# Edits to a minibinder against the Tir chaperone CesT

The target is the Tir chaperone protein (CesT) from Burkholderiales.

Target sequence: MSREVAEGLTQFFQSLLDEEGINRGQVQWDEQAQTSDLIFKFDGRNYILIADADDVDFVRLLFPNFWPIENDAELAGALQAISFVNSHCKGVKVHATPDNTNMAATIEFLLTAGQPQMSSALFLRYLRMLNNGAEEFARVMRAMAAPQQG

Starting binder sequence: FEEYIESVLPYLDEDSADTLLDFYIDRHFDSLEAIERGKRIARRALRDKFGPGSDERRRRRRSPLRDA

None of these binders has been made or tested; all structures and binding effects are predictions.

## H28F/A68F

Put simply, H28F/A68F is predicted to make this binder stick much less tightly than the starting design, which serves as the current lead. Binder H28, in helix 2, hydrogen-bonds to target D30 and rests against Q32 and A33, while the C-terminal A68 only grazes target R142. Phenylalanine cannot supply that hydrogen bond, but the variant has no reliable binding geometry, so neither edit can be singled out.

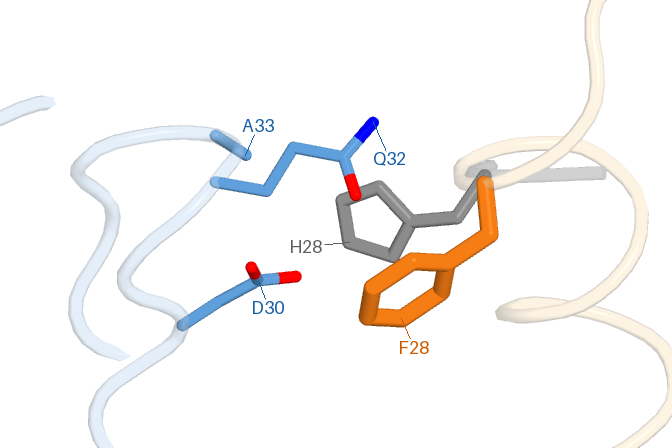
H28F beside target D30, Q32 and A33, with the old side chain gray, the new one orange and target residues blue. Throughout, dashed lines are the polar contacts of just the one model drawn; the description keeps to bonds found in a majority of the models.

## T19Y/Y24E/K39R

T19Y/Y24E/K39R in the binder likely gives a far poorer binder than the current lead. In helix 2, binder T19 contacts target I39 and hydrogen-bonds to N46. Binder Y24 lies at the fringe of target D30, as binder K39 does near target D99 and T101. Tyrosine may crowd the threonine's site and glutamate may repel D30, but the variant cannot be placed reliably enough to tell.

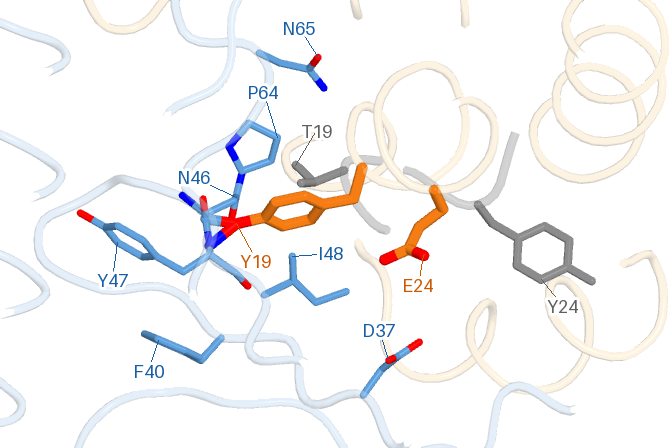
T19Y and Y24E near target D37, N46, I48 and P64.

## R27F/L32R/R66K

Against the target, the R27F/L32R/R66K variant is predicted to perform worse than the current lead. Binder R27, in helix 2, forms salt bridges with target D30 and D37 and a hydrogen bond with T35; phenylalanine retains only a contact with A33. Binder R32 gives up the leucine's contact with target D99, whereas binder K66 preserves the salt bridges to target E70 and E74. The lost polar network at position 27 is the most plausible cost.

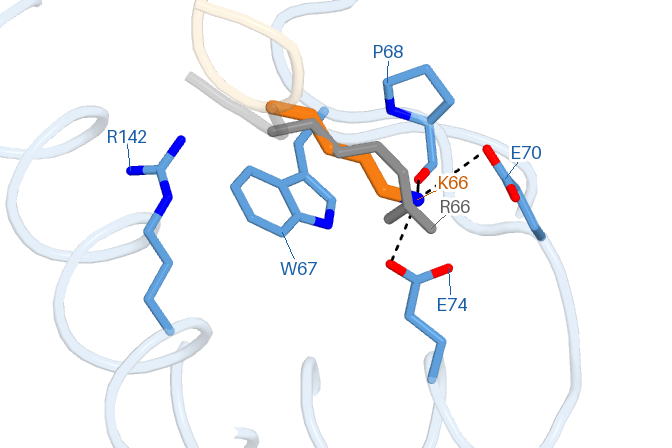
R66K among target W67, P68, E70, E74 and R142.

## F23L/R27Q/A68P

When F23L/R27Q/A68P is modeled, the complex with the target is destabilized. Binder F23, in helix 2, covers target I48, I50 and L62, and the smaller leucine reaches only the isoleucines. Neutral Q27 in the binder loses the salt bridges to target D30 and D37. Binder P68, like the alanine, just brushes target R142. Reduced hydrophobic coverage and lost charge pairing could both contribute.

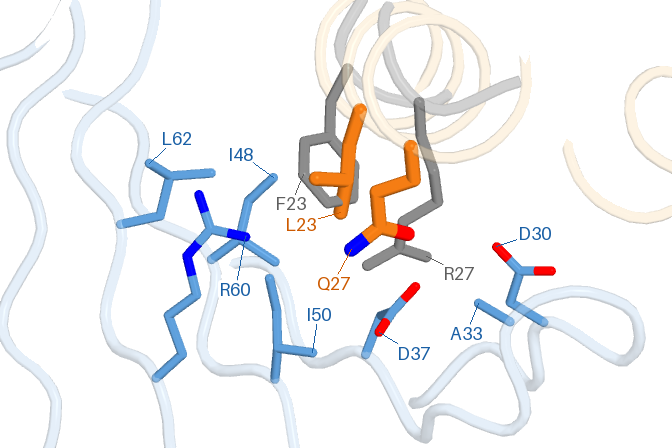
R27Q and F23L near target D30, D37, I48, I50 and L62.

## D22G

D22G likely leaves complex formation about as favorable as in the current lead. Binder D22, in helix 2, makes only marginal contact with target N65, and glycine makes no persistent contact. The aspartate appears to contribute little in this background. The edit is not kept, and the starting design remains the lead.

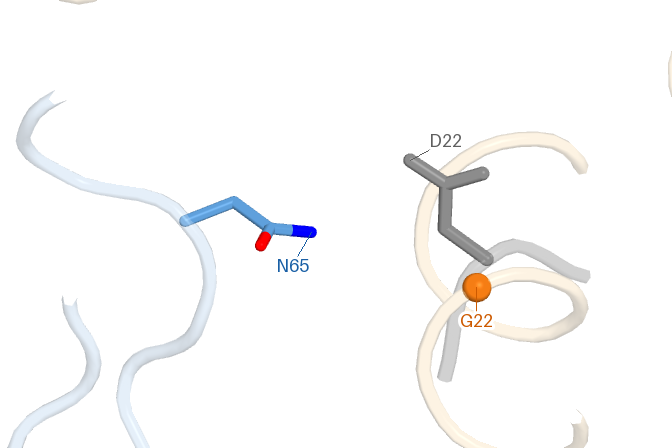
D22G beside target N65.

## P64R

Put simply, P64R is predicted to make this binder stick to the target more tightly. Binder P64, in helix 4, merely skims target R142, whereas arginine donates a hydrogen bond to the backbone of target G44. Binder R62 also gains contact with target N65, although binder V8, L12 and L20 lose contacts. The new bond may explain the gain, as may removing a proline from a helix. P64R is carried forward into the current lead.

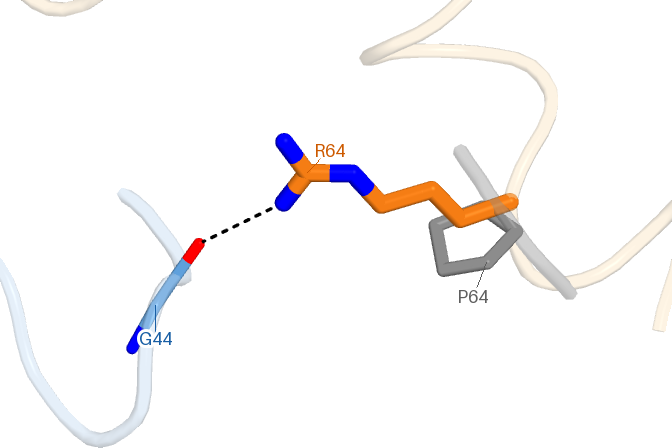
P64R beside target G44.

## S63G

S63G in the binder likely gives a poorer binder than the current lead. At this helix 4 position, serine and glycine both make only glancing contact with target P68, so the contacts do not explain the result. Glycine's flexibility may loosen the helix that presents the neighboring interface residues.

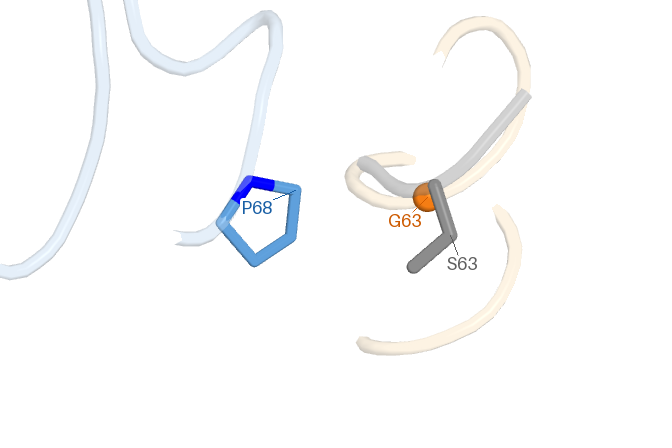
S63G beside target P68.

## R27Y

Against the target, the R27Y variant is predicted to perform far worse than the current lead. Binder R27 pairs with target D30 and D37, hydrogen-bonds to T35 and lies against A33; tyrosine maintains none of these contacts. This single edit isolates the importance of position 27, and suggests that a neutral ring cannot replace a long, positively charged side chain between two carboxylates.

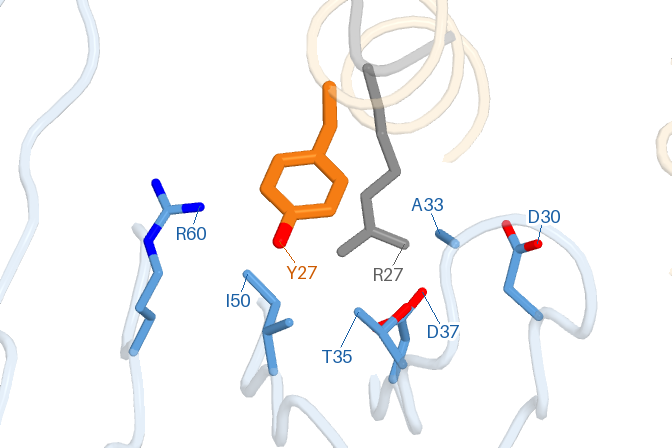
R27Y among target D30, A33, T35 and D37.

## K39R

When K39R is modeled, the complex with the target is destabilized. In the current lead, binder K39 in helix 3 forms a salt bridge with target D99, and arginine forms one too. The contacts therefore offer no explanation, though the result cautions against treating the two basic residues as interchangeable.

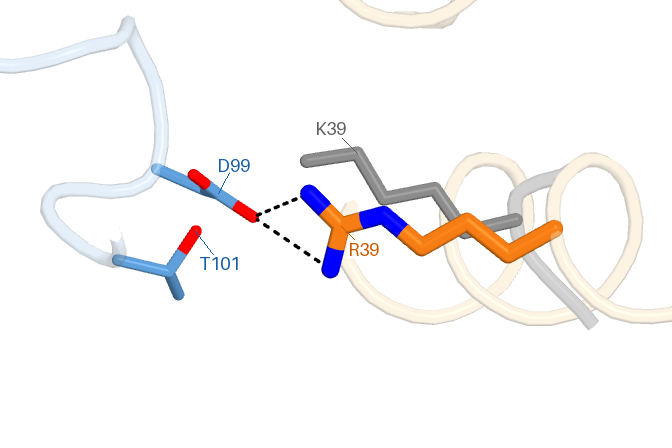
K39R near target D99 and T101.

## D13Y/R66L

D13Y/R66L likely disfavors complex formation strongly. Binder D13, in the loop before helix 2, trades its salt bridge with target K41 for tyrosine contacts spanning target K41 to N46, including backbone hydrogen bonds. Binder L66 abandons target W67, P68, E70 and E74 for A138 and R142. The binder shifts on the target, and binder D15 also loses its bridge to K41. The new contacts apparently cannot make up for charge pairs lost at two separate sites.

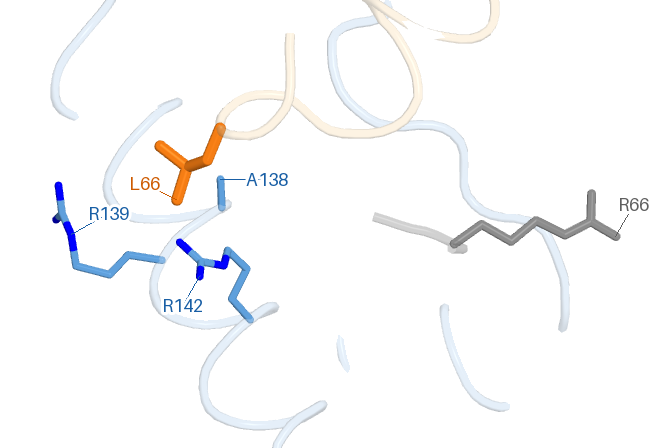
R66L near target A138, R139 and R142, with the old binder superimposed on the new pose.

## R27H/K39E/R62E

Put simply, R27H/K39E/R62E is predicted to make this binder stick much less tightly. In the lead, binder R27 pairs with target D30 and D37, binder K39 pairs with target D99, and binder R62 contacts target N65. No dependable arrangement emerges for the variant. Histidine is shorter than arginine and mostly neutral, and binder E39 would face a like charge, so disrupted electrostatics is a reasonable inference.

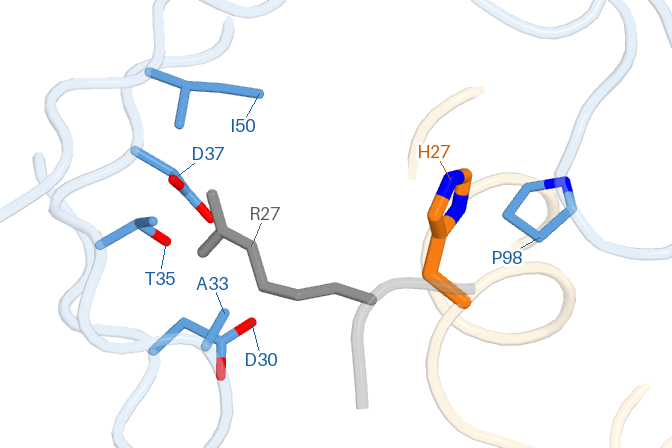
R27H near target D30, A33, T35 and D37.

## D26E/R61Y

D26E/R61Y in the binder likely gives a better binder than the current lead. In helix 2, the longer E26 adds target T97 to the existing P98 contact, though it still sits near the like-charged target D99. In helix 4, binder R61 has no lasting partner, whereas tyrosine hydrogen-bonds to both the backbone and side chain of target N46. Binder D22 also gains a hydrogen bond to target N65. Either edit could account for the gain, and both are carried forward.

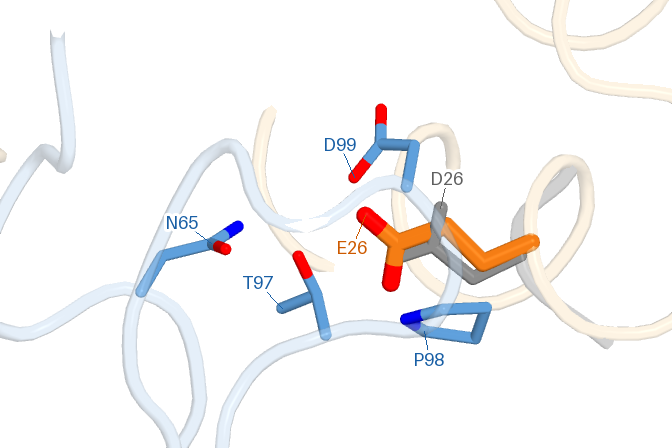
D26E near target N65, T97, P98 and D99.

## D13S/E26N/R27K

Against the target, the D13S/E26N/R27K variant is predicted to perform worse than the current lead. Binder S13 cannot maintain the salt bridge with target K41. Binder K27 still pairs with target D30 and D37 but loses the hydrogen bond to T35. Binder N26 replaces a like-charge approach to target D99 with hydrogen bonds. The losses at positions 13 and 27 seem to outweigh any benefit at 26, although their shares cannot be separated.

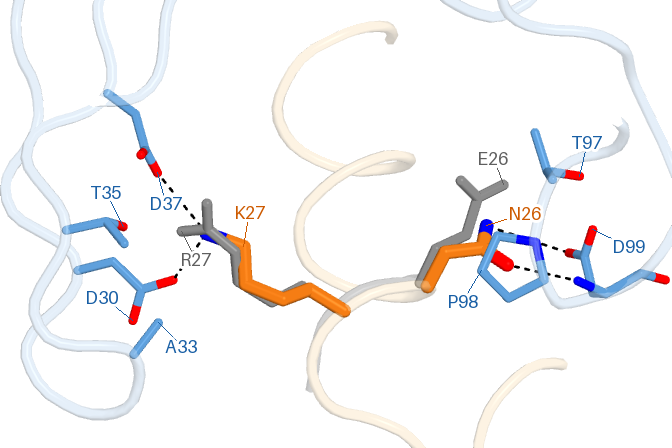
R27K and E26N near target D30, T35, D37, P98 and D99.

## E26A/R64I/L65I

When E26A/R64I/L65I is modeled, the complex with the target is destabilized. Binder A26 retains target P98 but no longer reaches T97. Binder I64 cannot donate the arginine's hydrogen bond to target G44. At binder position 65, the β-branched isoleucine keeps target F66 and A134 and adds F63, but loses E135 and A138. Each edit gives something up, so the cost may be shared.

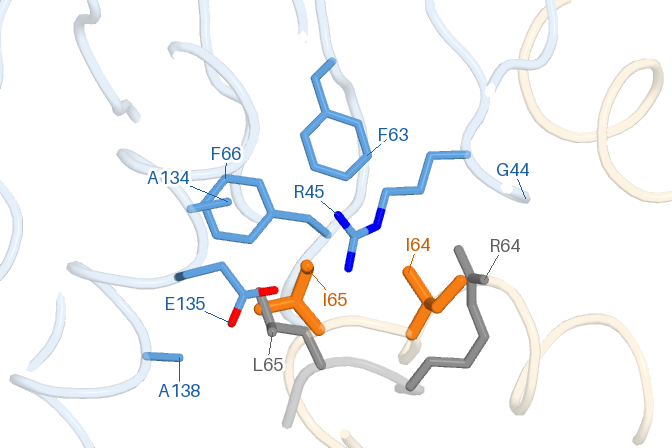
L65I and R64I near target G44, F63, F66, A134, E135 and A138.

## E26F

E26F likely leaves complex formation essentially unaffected. The binder's new ring lies against target T97, P98 and D99 and removes the like-charge approach, while binder I35 loses its contact with D99. Position 26 appears not to require a negative charge, nor to benefit from an aromatic ring. The lead retains E26.

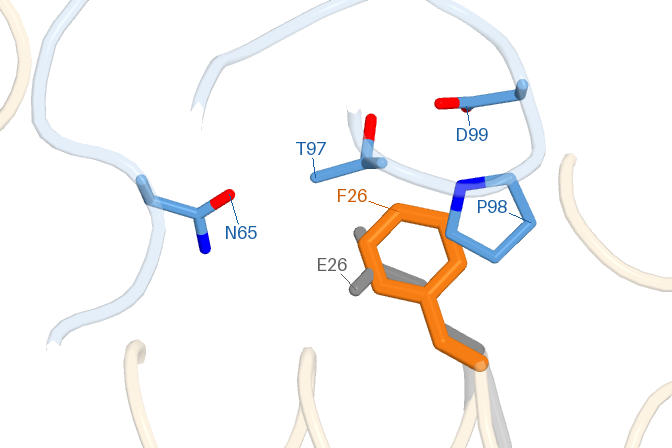
E26F near target T97, P98 and D99.

## H28N/L32R/R66K

Put simply, H28N/L32R/R66K is predicted to make this binder stick to the target more tightly. Binder N28 keeps the hydrogen bond to target D30 and, while losing A33, adds one from its backbone to target Q32. Binder R32 only skirts target D99 and N100, though its charge may suit this acidic loop. Binder K66 preserves the arginine's contacts, including the bridges to target E70 and E74. Elsewhere, binder S7 gains a hydrogen bond to target Q28.

All three edits are carried forward, and none can be credited alone. L32R/R66K earlier accompanied R27F in a poorer variant, which further points to R27F as the liability there.

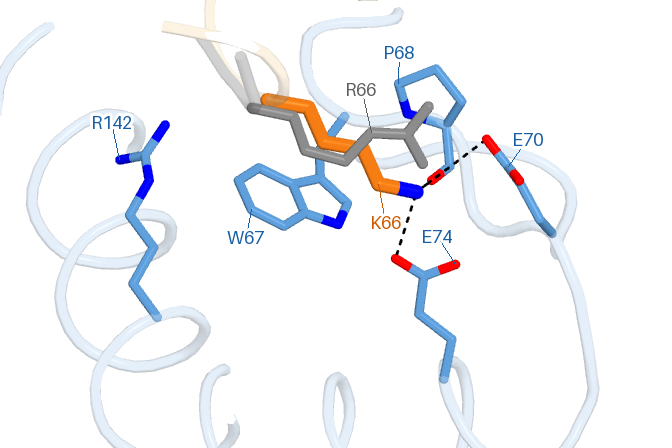
R66K beside target W67, P68, E70, E74 and R142.

## Y11W

Y11W in the binder likely gives a far poorer binder than the current lead. Binder Y11, in the loop after helix 1, rests against target Q26, whereas tryptophan moves to target Q28. Binder S7 loses its hydrogen bond to Q28, binder L12 its contact with target I39, and binder D15 its salt bridge with target K41. The larger ring seems to unseat its neighbors, and new contacts from binder Y4 to target D30 do not appear to compensate.

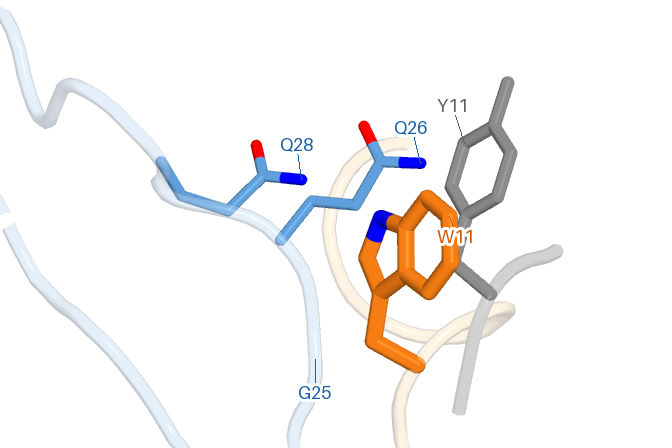
Y11W near target G25, Q26 and Q28.

## E26Q

Against the target, the E26Q variant is predicted to perform on par with the current lead. The binder's glutamine keeps target P98, loses T97 and hydrogen-bonds to the backbone and side chain of D99. As with E26F, removing the like charge brings no net gain, perhaps because water already screens it. The edit is not kept.

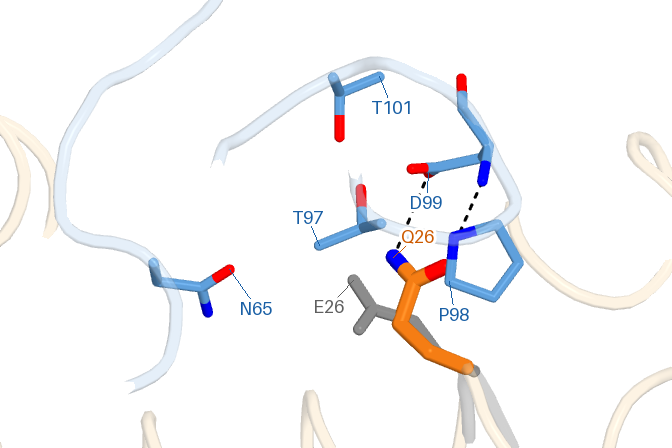
E26Q near target T97, P98, D99 and T101.

## S16E/F23L

When S16E/F23L is modeled, the complex with the target is strongly destabilized. Binder S16, in helix 2, hydrogen-bonds to target N46; glutamate instead lies against target I39 and K41 without forming a salt bridge. Binder L23 here still reaches target I48, I50 and L62, but binder L12 and L20 both lose target I39. A larger, charged residue at 16 may disturb this hydrophobic contact, although F23L, now seen in two poorer variants, may also contribute.

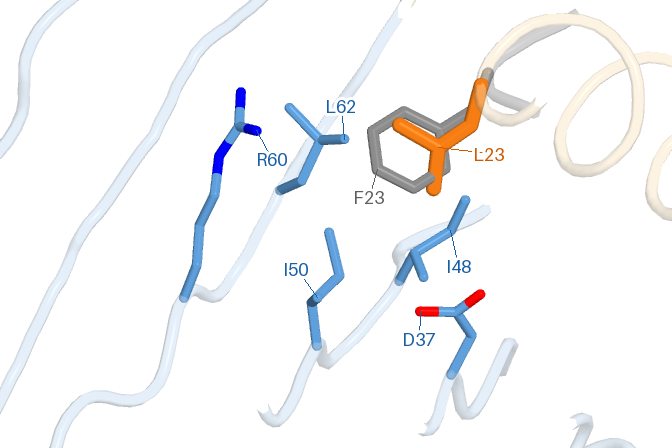
F23L near target I48, I50 and L62.

## The final design

The best design overall is the H28N/L32R/R66K variant, which carries D26E/H28N/L32R/R61Y/P64R/R66K relative to the start. It is predicted to bind far better than the starting design, with a confidently modeled interface.

Final binder sequence: FEEYIESVLPYLDEDSADTLLDFYIERNFDSREAIERGKRIARRALRDKFGPGSDERRRRYRSRLKDA

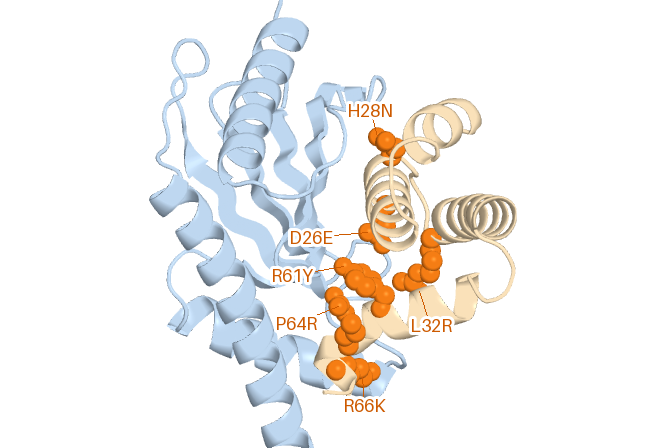
The final complex, with the target pale blue, the binder pale orange and side chains that differ from the start as orange spheres.

## What this target wants from a binder

The predictions favor a binder whose helix 2 combines hydrophobic coverage with well-placed polar groups. Arginine at binder position 27 has the clearest support: it engages target D30, D37 and T35, and every variant replacing it fares worse. The favored designs also keep F23 over target I48, I50 and L62, and L12, T19 and L20 around target I39. Flanking these are acidic binder residues at 13 and 15 for target K41, a small hydroxyl at 16 for target N46, and a hydrogen-bonding side chain at 28 for target D30.

In binder helix 4, the predictions favor arginine at 64 for the target G44 backbone, leucine at 65 against target F66, A134 and A138, and a basic residue at 66 for target E70 and E74. Tyrosine at 61, which bonds to target N46, belongs to a favored pair of edits but is not tested alone. Binder position 26 tolerates glutamate, glutamine or phenylalanine.

The single edits to avoid in the binder, by these predictions, are tyrosine at 27, tryptophan at 11, arginine at 39 and glycine at 63. Combined edits also argue against bulky residues at 16, 19 and 28, and against trading salt bridges for nonpolar contact.